Designing a nanobody against human Thioredoxin-like protein 4B

A helical tyrosine, offering both an aromatic face and a hydrogen-bonding hydroxyl, was the most distinctive residue of this site on human Thioredoxin-like protein 4B.

The target sequence: MSFLLPKLTSKKEVDQAIKSTAEKVLVLRFGRDEDPVCLQLDDILSKTSSDLSKMAAIYLVDVDQTAVYTQYFDISYIPSTVFFFNGQHMKVDYGSPDHTKFVGSFKTKQDFIDLIEVIYRGAMRGKLIVQSPIDPKNIPKYDLLYQDI

The starting binder, a nanobody of 125 residues: QVQLQESGGGLVQAGGSLRLSCTTSGFTFSKYFMSWFRQAPGEEREFVGAIGPSGDITDYADSVEGRFTISRDNAKNTFYLQMNSLKTEDTAVYYCARLAKGGFGGFFIDGYDVWGQGTQVTVSS

Predicted structure:
Amino acid sequence: MSFLLPKLTSKKEVDQAIKSTAEKVLVLRFGRDEDPVCLQLDDILSKTSSDLSKMAAIYLVDVDQTAVYTQYFDISYIPSTVFFFNGQHMKVDYGSPDHTKFVGSFKTKQDFIDLIEVIYRGAMRGKLIVQSPIDPKNIPKYDLLYQDI
Amino acid sequence: QVQLQESGGGLVQAGGSLRLSCTTSGFTFSKYFMSWFRQAPGEEREFVGAIGPSGDITDYADSVEGRFTISRDNAKNTFYLQMNSLKTEDTAVYYCARLAKGGFGGFFIDGYDVWGQGTQVTVSS
Repeated sequence: MSFLLPKLTSKKEVDQAIKSTAEKVLVLRFGRDEDPVCLQLDDILSKTSSDLSKMAAIYLVDVDQTAVYTQYFDISYIPSTVFFFNGQHMKVDYGSPDHTKFVGSFKTKQDFIDLIEVIYRGAMRGKLIVQSPIDPKNIPKYDLLYQDI
Repeated sequence: QVQLQESGGGLVQAGGSLRLSCTTSGFTFSKYFMSWFRQAPGEEREFVGAIGPSGDITDYADSVEGRFTISRDNAKNTFYLQMNSLKTEDTAVYYCARLAKGGFGGFFIDGYDVWGQGTQVTVSS
């Protein structure tokens, strides 16, 4: 990786990131640094971080050391990425039943950039949920358990 | 109707112990994080601790860690706060609260969508 993203390893560090990140999309990637899909996602995140720095703050979150948040977001697969704006959890309709987190990696850097831009614009207008700009065919599918929520 | 009801508050001398209960109804209790908050006169409501849906995961404010223990009984839709080694600064109204699923920012006061009415704990010395 050509750029190291900041890492959060406790509930208190995640709390602080949520409290202190104002007027940007807070991007929390829950996972493990050595996981193959996390490595794919982290490559995209690190390569886009500088270009997105006015709209987003990106953190890698250790899923094993933040069990409170891992359980709160019902994280069953890694990586899982959640978004906040001004302390509020942002939801995204990916065309799947789970609007609370993105599971897996993006196919392209542009997909991630487009997603952040849509979340940012929606959040600046006071929305708590936005429609994903990503082609639904490019959204990873992991299970059907989210349908009853 | 979702309801939370605290009980077990009272007057206790410093160094003593007290156990609070929060009885819940109207929702699937076993699927929610539950928390205790407290509010002293003239202060804002502060986080005391949280317990996850299964009871295996807990988190505590630094000021109470090692002295307070949260537990839950999902069969009785009830969770508890065991307070040991009480200090006069623990004097407050204690509230139980249900953490909303999604929509609000984590474990901050704005993230809780249902609150009990509170129970007074007074620690005298």

Numbering here is sequential along each chain and follows no antibody scheme. Every structure and every effect on binding was computed by a predictive model, and none was measured.

The tyrosine was target Y72. In the starting model, binder F33 in CDR1 and L99 and F107 in CDR3 gathered around it, while CDR2 lay against nearby target A67, V68 and Q71. On another helix, target K11 and K12 formed salt bridges with binder D59 and D62. Each mutant was made from the best binder so far, called the working design, and compared with it.

The first mutant, F108H, replaced a phenylalanine resting against target D15, I18 and K19. The predicted verdict was strongly destabilizing for binding. No reliable binding pose emerged. Histidine is smaller and more polar, and probably made a poor cover for target I18 and the hydrocarbon stem of K19.

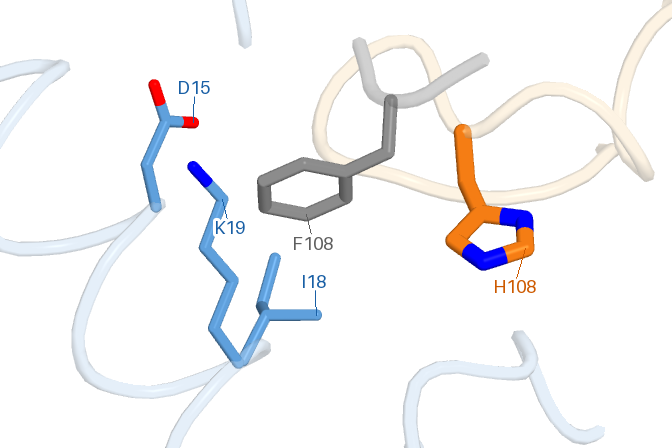
F108H beside target D15, I18 and K19, with the old side chain in gray, the new one in orange and target residues in blue. In every panel, a dashed line is a polar contact in that particular model; the text follows the consensus of the predictions, so the two can differ.

In A100G+G102P+F107P, the original alanine had a backbone hydrogen bond to target Y72, the glycine grazed target Y72, H89 and K91, and the phenylalanine sat among target K11, V68, Y69 and Y72. Benchmarked against the working design, this mutant ranked lower for predicted binding. Binder G100 kept the hydrogen bond and P102 reached target Y72, F73 and T100, but P107 held only the two tyrosines, and binder F108 left target I18. The lost packing may have outweighed the gains, although no single substitution could be blamed.

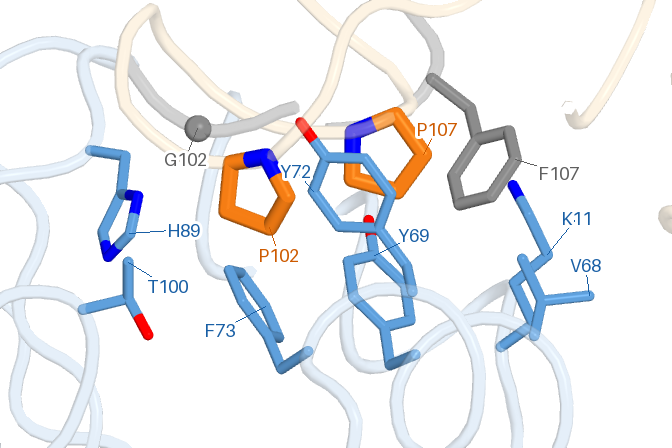
F107P and G102P with target K11, V68, Y69, Y72, F73, H89 and T100.

F33L+L99T+G103V changed a ring lying on target V68, Q71 and Y72, a leucine on target Y72, and a glycine skimming target Q88, H89, K91 and L128. With these substitutions, binding was expected to decrease. The binder shifted: its L33 held only target Y72, its T99 had no stable partner, and its V103 met target T100. The salt bridge to target K12 also broke. One possible reading was that shrinking two side chains loosened the grip on the helix.

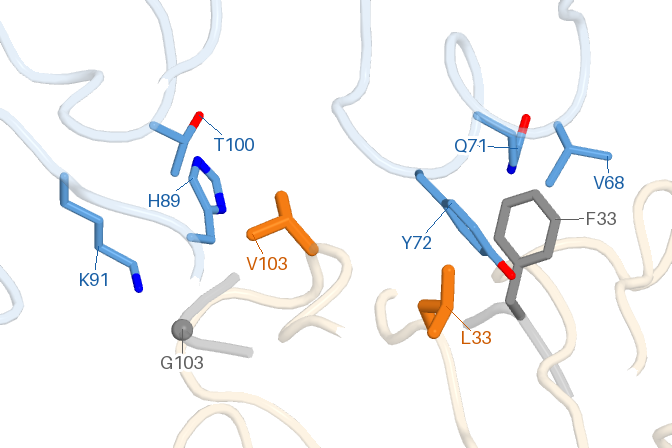
F33L and G103V with target V68, Q71, Y72, H89, K91 and T100.

F33M+L99S+G102P+D113Y altered the same two partners of target Y72, along with the lightly engaged glycine and an aspartate without lasting contacts. The change was predicted to be about neutral for binding. In a shifted pose, binder M33 touched target Q71 and Y72, while binder S99 and Y113 stayed unengaged. New packing of binder P102 on target Y146 and binder Y32 on target I149 may have offset losses that included the salt bridge to target K12.

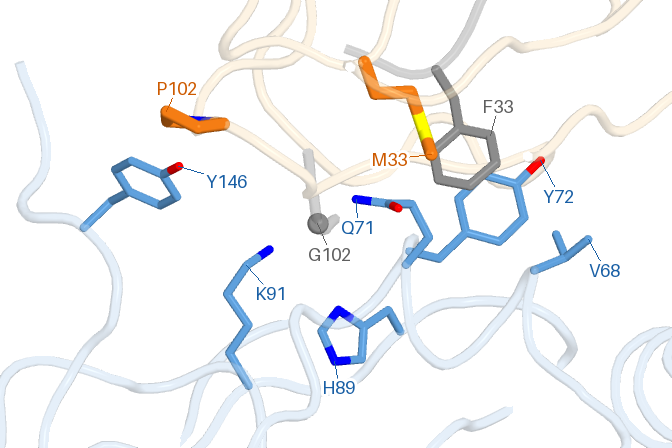
F33M and G102P with target V68, Q71, Y72, H89, K91 and Y146.

F33V+L99F+G103S+F104N again replaced that pair on target Y72, plus two CDR3 residues that brushed target H89. When introduced into the binder, these substitutions severely impaired modelled binding. The complex had no dependable geometry, so contacts could not explain the loss.

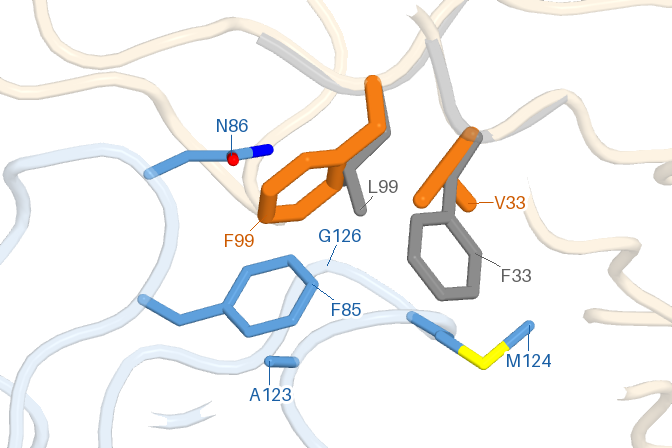
L99F and F33V, with the old binder laid onto the new pose, near target F85, N86, A123, M124 and G126.

F107I changed only the ring seated among target K11, V68, Y69 and Y72. Binding was evaluated for this mutant, and the substitution was predicted to hurt. The pose moved, taking binder I107 over to target D15 and K19, and binder F33 lost target V68. Isoleucine is hydrophobic too, but it branches next to the backbone, a shape that probably fitted the original pocket poorly.

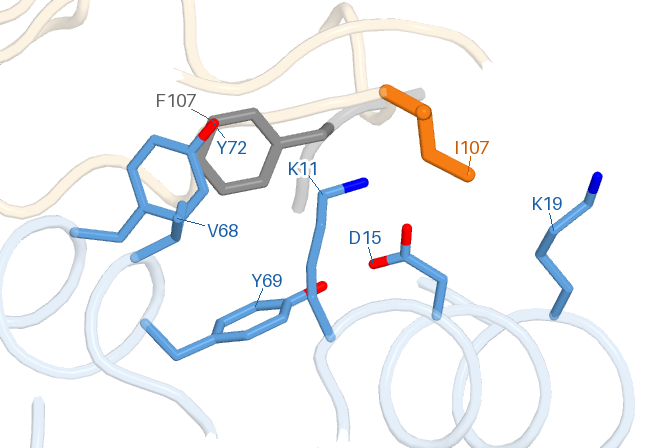
F107I with target K11, D15, K19, V68, Y69 and Y72.

A100D put a charge on the residue whose backbone hydrogen-bonded to target Y72. The computed verdict was roughly neutral, and the substitution was not kept. Binder D100 only grazed that tyrosine, but binder F104 gained packing on target Q88 and a backbone hydrogen bond with target H89, perhaps an even trade.

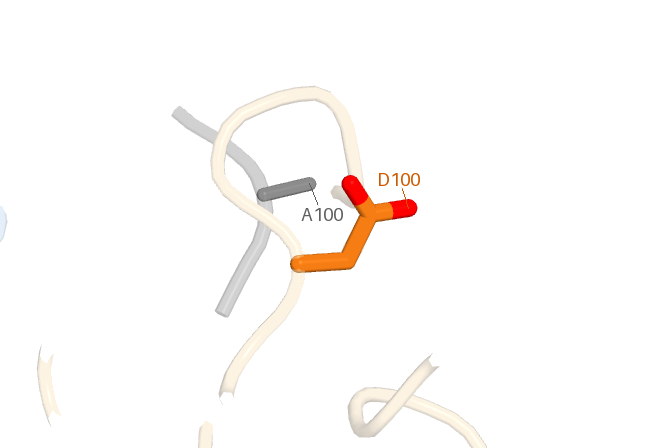
A100D, with no target residue close enough to be drawn.

L99I+F107I+Y112K replaced the leucine on target Y72, the phenylalanine in the adjoining pocket, and a tyrosine with no persistent contact. Against the working design, it ranked far lower for predicted binding. The binder could not be placed with confidence. F107I had been unfavorable alone and probably contributed, but the shares of the other two were unknown.

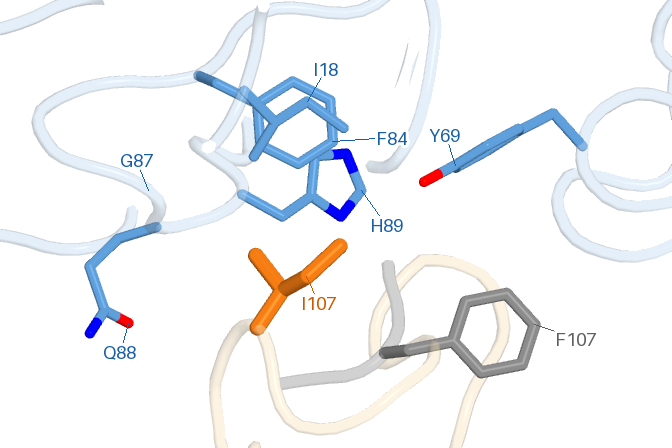
F107I, with the old binder laid onto the new pose, near target I18, Y69, F84, G87, Q88 and H89.

F33Y+G52S+I57N involved three neighbors of target Q71. The glycine scarcely reached it, whereas the phenylalanine and isoleucine covered both it and target V68. With this mutant, binding was expected to fall sharply. No trustworthy pose remained. All three substitutions added polar groups, which may have been costly to bury around the target's valine.

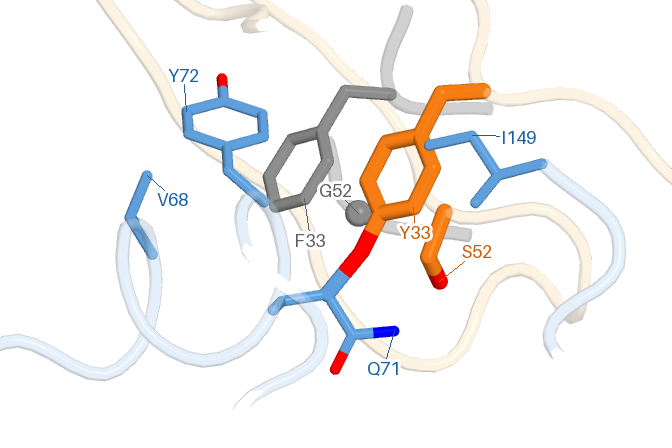
F33Y and G52S with target V68, Q71, Y72 and I149.

F107V returned to the ring enclosed by target K11, V68, Y69 and Y72. The change hurt predicted binding. The binder shifted much as it had with isoleucine, leaving its V107 in faint contact with target D15 and K19. This supported the inference that beta-branched side chains did not suit the pocket.

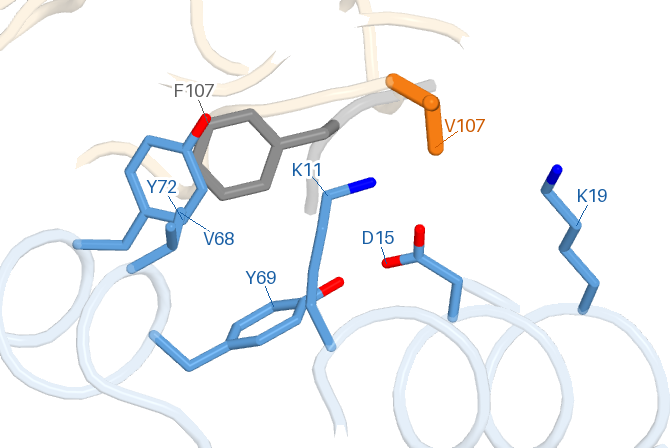
F107V with target K11, D15, K19, V68, Y69 and Y72.

F33M+P53N+G103Y replaced the ring on target V68, Q71 and Y72, a CDR2 proline on target Q71, and the glycine near target Q88 and H89. Introduced together, they greatly improved predicted binding, and this mutant became the working design. Binder M33 kept the ring's partners, N53 added a backbone hydrogen bond to target Q71 while still packing against it, and binder Y103 hydrogen-bonded to target Q88. Binder F47, in the framework, also met target K11. Adding polar bonds while preserving the packing was a plausible explanation, with the credit belonging to the set.

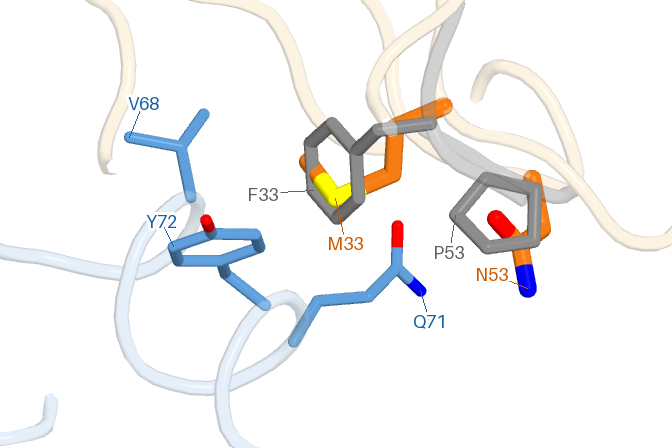
F33M and P53N with target V68, Q71 and Y72.

M33H+G52H+N53T+G105M changed three residues around target Q71 and a glycine whose backbone now bonded to target Y72. On evaluation, the combination badly hurt computed binding. The model found no convincing pose. Bulky replacements for two glycines might have crowded the interface or distorted the loops, but there were no contacts to confirm this.

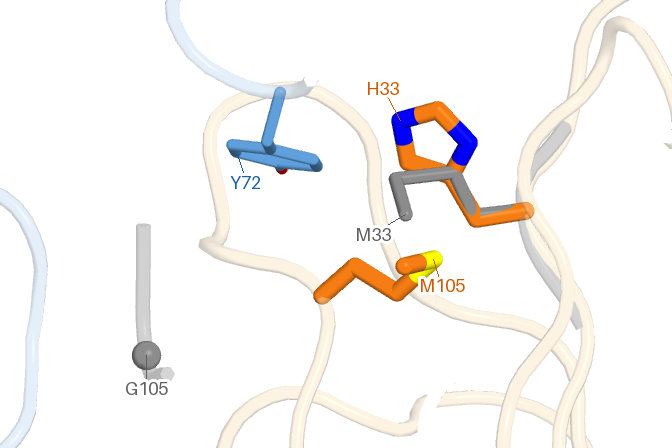
M33H and G105M, with the old binder laid onto the new pose, near target Y72.

M33F+Y103G+F107V+I109F reverted the methionine on the target helix and the tyrosine bonded to target Q88, and also replaced the pocket phenylalanine and an unengaged isoleucine. The predicted verdict was strongly destabilizing. Neither binder V107 nor F109 held the target, and the pose moved so that CDR1 met target Y146 and D148. Valine had already been unfavorable at binder position 107, and removing binder Y103 may have compounded the loss.

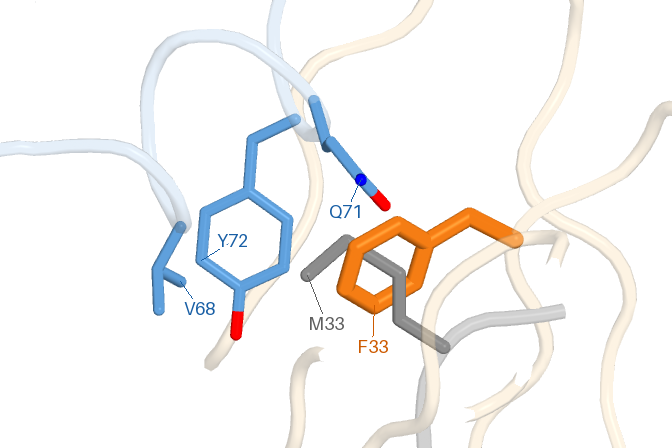
M33F with target V68, Q71 and Y72.

K31Q+A50V+F107L altered two residues without stable contacts and the ring among target K11, V68, Y69 and Y72. Compared with the working design, it ranked about equally for predicted binding and was not carried forward. Binder L107 stayed in the pocket and added backbone hydrogen bonds to target K11 and Y69. Binder V50 reached target K11 and V68, while binder Q31 stayed free. Leucine branches farther from the backbone than isoleucine or valine, which may explain its fit. Hydrogen bonds to target Q88 and K91 were lost, possibly cancelling the gains.

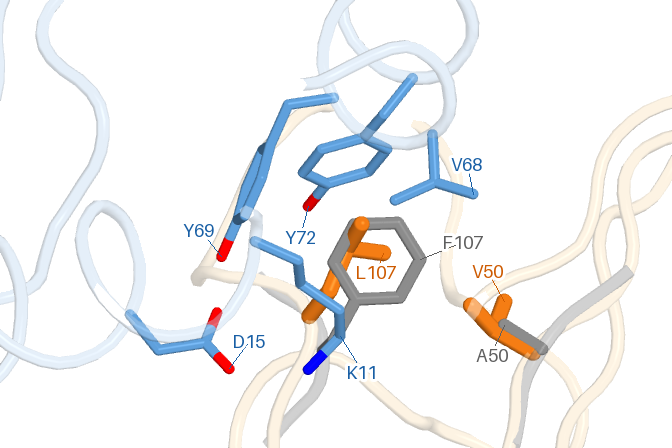
F107L and A50V with target K11, D15, V68, Y69 and Y72.

M33F+N53P+F104P+F107L reverted two partners of target Q71 and replaced two rings, binder F104, which now lay on target Y72, F73, H89 and T100, and binder F107 in the pocket. With these in place, binding was expected to decrease greatly. The pose shifted, binder P53 hardly reached target Q71, and binder P104 kept only target F73 and H89. Binder L107 ended up grazing target K19, so leucine apparently held the pocket only with suitable support around it.

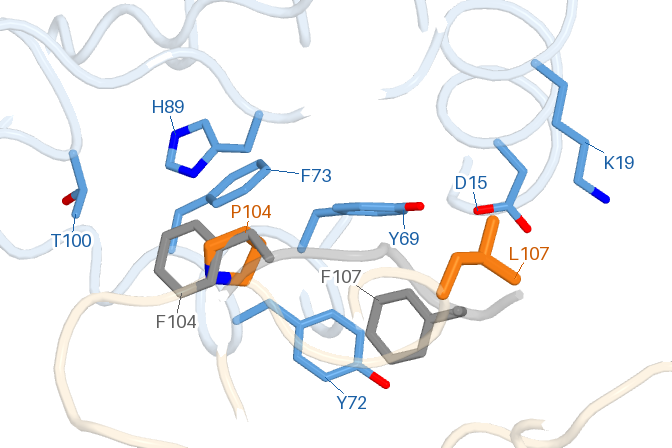
F104P and F107L with target D15, K19, Y69, Y72, F73, H89 and T100.

F104S alone removed the ring on target Y72, F73, H89 and T100. The change probably hurt predicted binding, though this was uncertain. Binder S104 hydrogen-bonded to target Q88 and made a backbone bond to target Y72, while binder Y103 gave up its bond to target Q88 and moved onto target Y72 and F73. The neighboring ring seemed to compensate, perhaps incompletely.

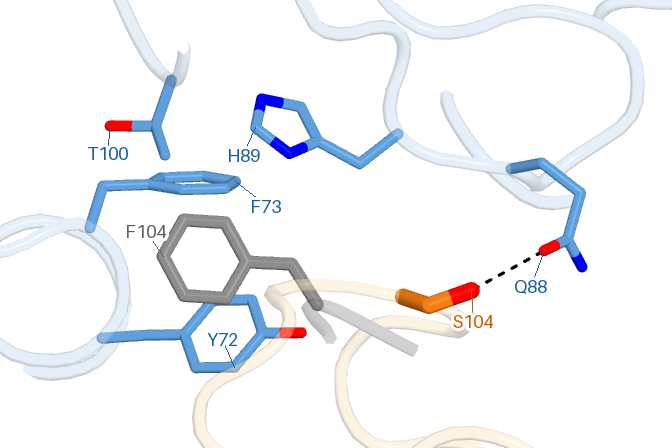
F104S with target Y72, F73, Q88, H89 and T100.

L99T+A100G+F104S+F107L changed four CDR3 residues surrounding target Y72, of which only the alanine was loosely engaged. When introduced into the binder, they improved modelled binding, and all four entered the working design. Binder T99 still lay against target Y72 and binder G100 still grazed it. Binder L107 occupied the pocket, with backbone hydrogen bonds to target K11 and Y69. Binder S104 paired backbone to backbone with target H89, and binder Y103 covered target Y72, F73 and H89. Since F104S had not helped alone, the benefit may have come from the loop settling as a whole.

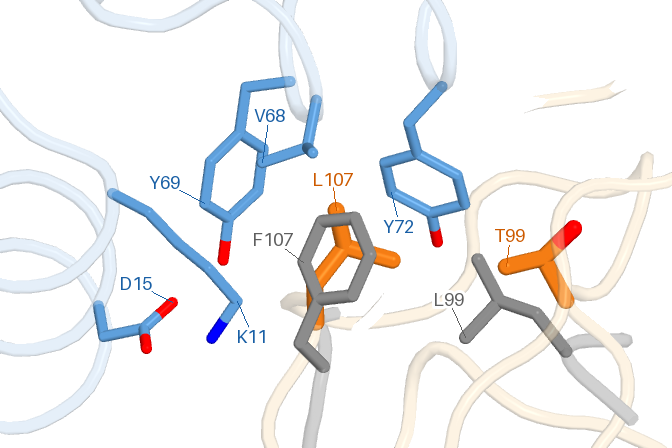
F107L and L99T with target K11, D15, V68, Y69 and Y72.

L107G+F108P+G111Q replaced the pocket leucine, the ring on target D15, I18 and K19, and a glycine at the edge of target Y72. Binding was evaluated and predicted to suffer heavily. No well-defined pose survived, plausibly because two adjacent hydrophobic anchors were removed at once.

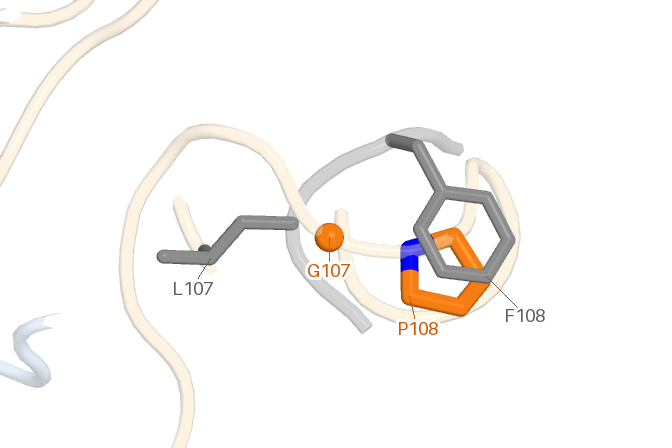
L107G and F108P, with the old binder laid onto the new pose and no target residue close enough to be drawn.

A50V enlarged a CDR2 alanine that only just reached target V68. The predicted verdict was slightly stabilizing, and the substitution was kept. Binder V50 nestled against target K11 and V68, and binder N53 and I57 regained packing on target Q71. The two extra methyl groups probably filled a small gap.

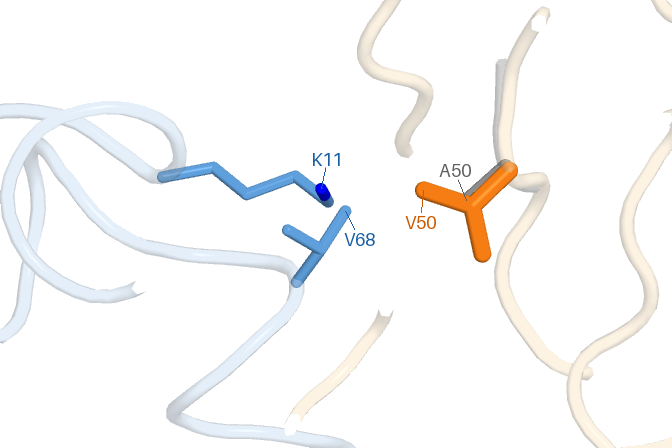
A50V with target K11 and V68.

The best design overall therefore carried F33M+A50V+P53N+L99T+A100G+G103Y+F104S+F107L. It ranked far above the start for predicted binding, and its interface was modelled with confidence.

Its sequence: QVQLQESGGGLVQAGGSLRLSCTTSGFTFSKYMMSWFRQAPGEEREFVGVIGNSGDITDYADSVEGRFTISRDNAKNTFYLQMNSLKTEDTAVYYCARTGKGYSGGLFIDGYDVWGQGTQVTVSS

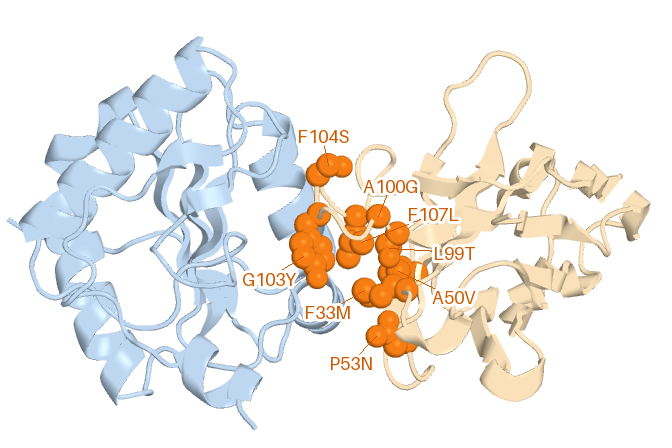
The whole final complex, with the target in pale blue, the binder in pale orange and the side chains that differ from the start as orange spheres.

The predictions favored a binder that wrapped target V68, Q71 and Y72 in close packing. Methionine at binder position 33, a small hydrophobic valine at 50 and isoleucine at 57 served this purpose, supported by N53 and T99. In CDR3, they favored phenylalanine or a well-supported leucine at 107 for the pocket beside target Y69, and phenylalanine at binder 108 over target I18. They also favored an aromatic ring over target F73 and H89, supplied by binder position 104 or, finally, 103. Backbone hydrogen bonds to target Q71, Y72 and H89, and the binder's acidic D59 and D62 beside target K11 and K12, completed the interface.

The predictions argued most directly against beta-branched residues at binder position 107 and histidine at 108. With less certainty, because the substitutions came in groups, they disfavored proline or glycine in place of those anchors, several new polar groups around target V68 at once, and bulky replacements for binder G52 and G105. Every predicted improvement preserved the existing pose, and no mutant that shifted it came out ahead.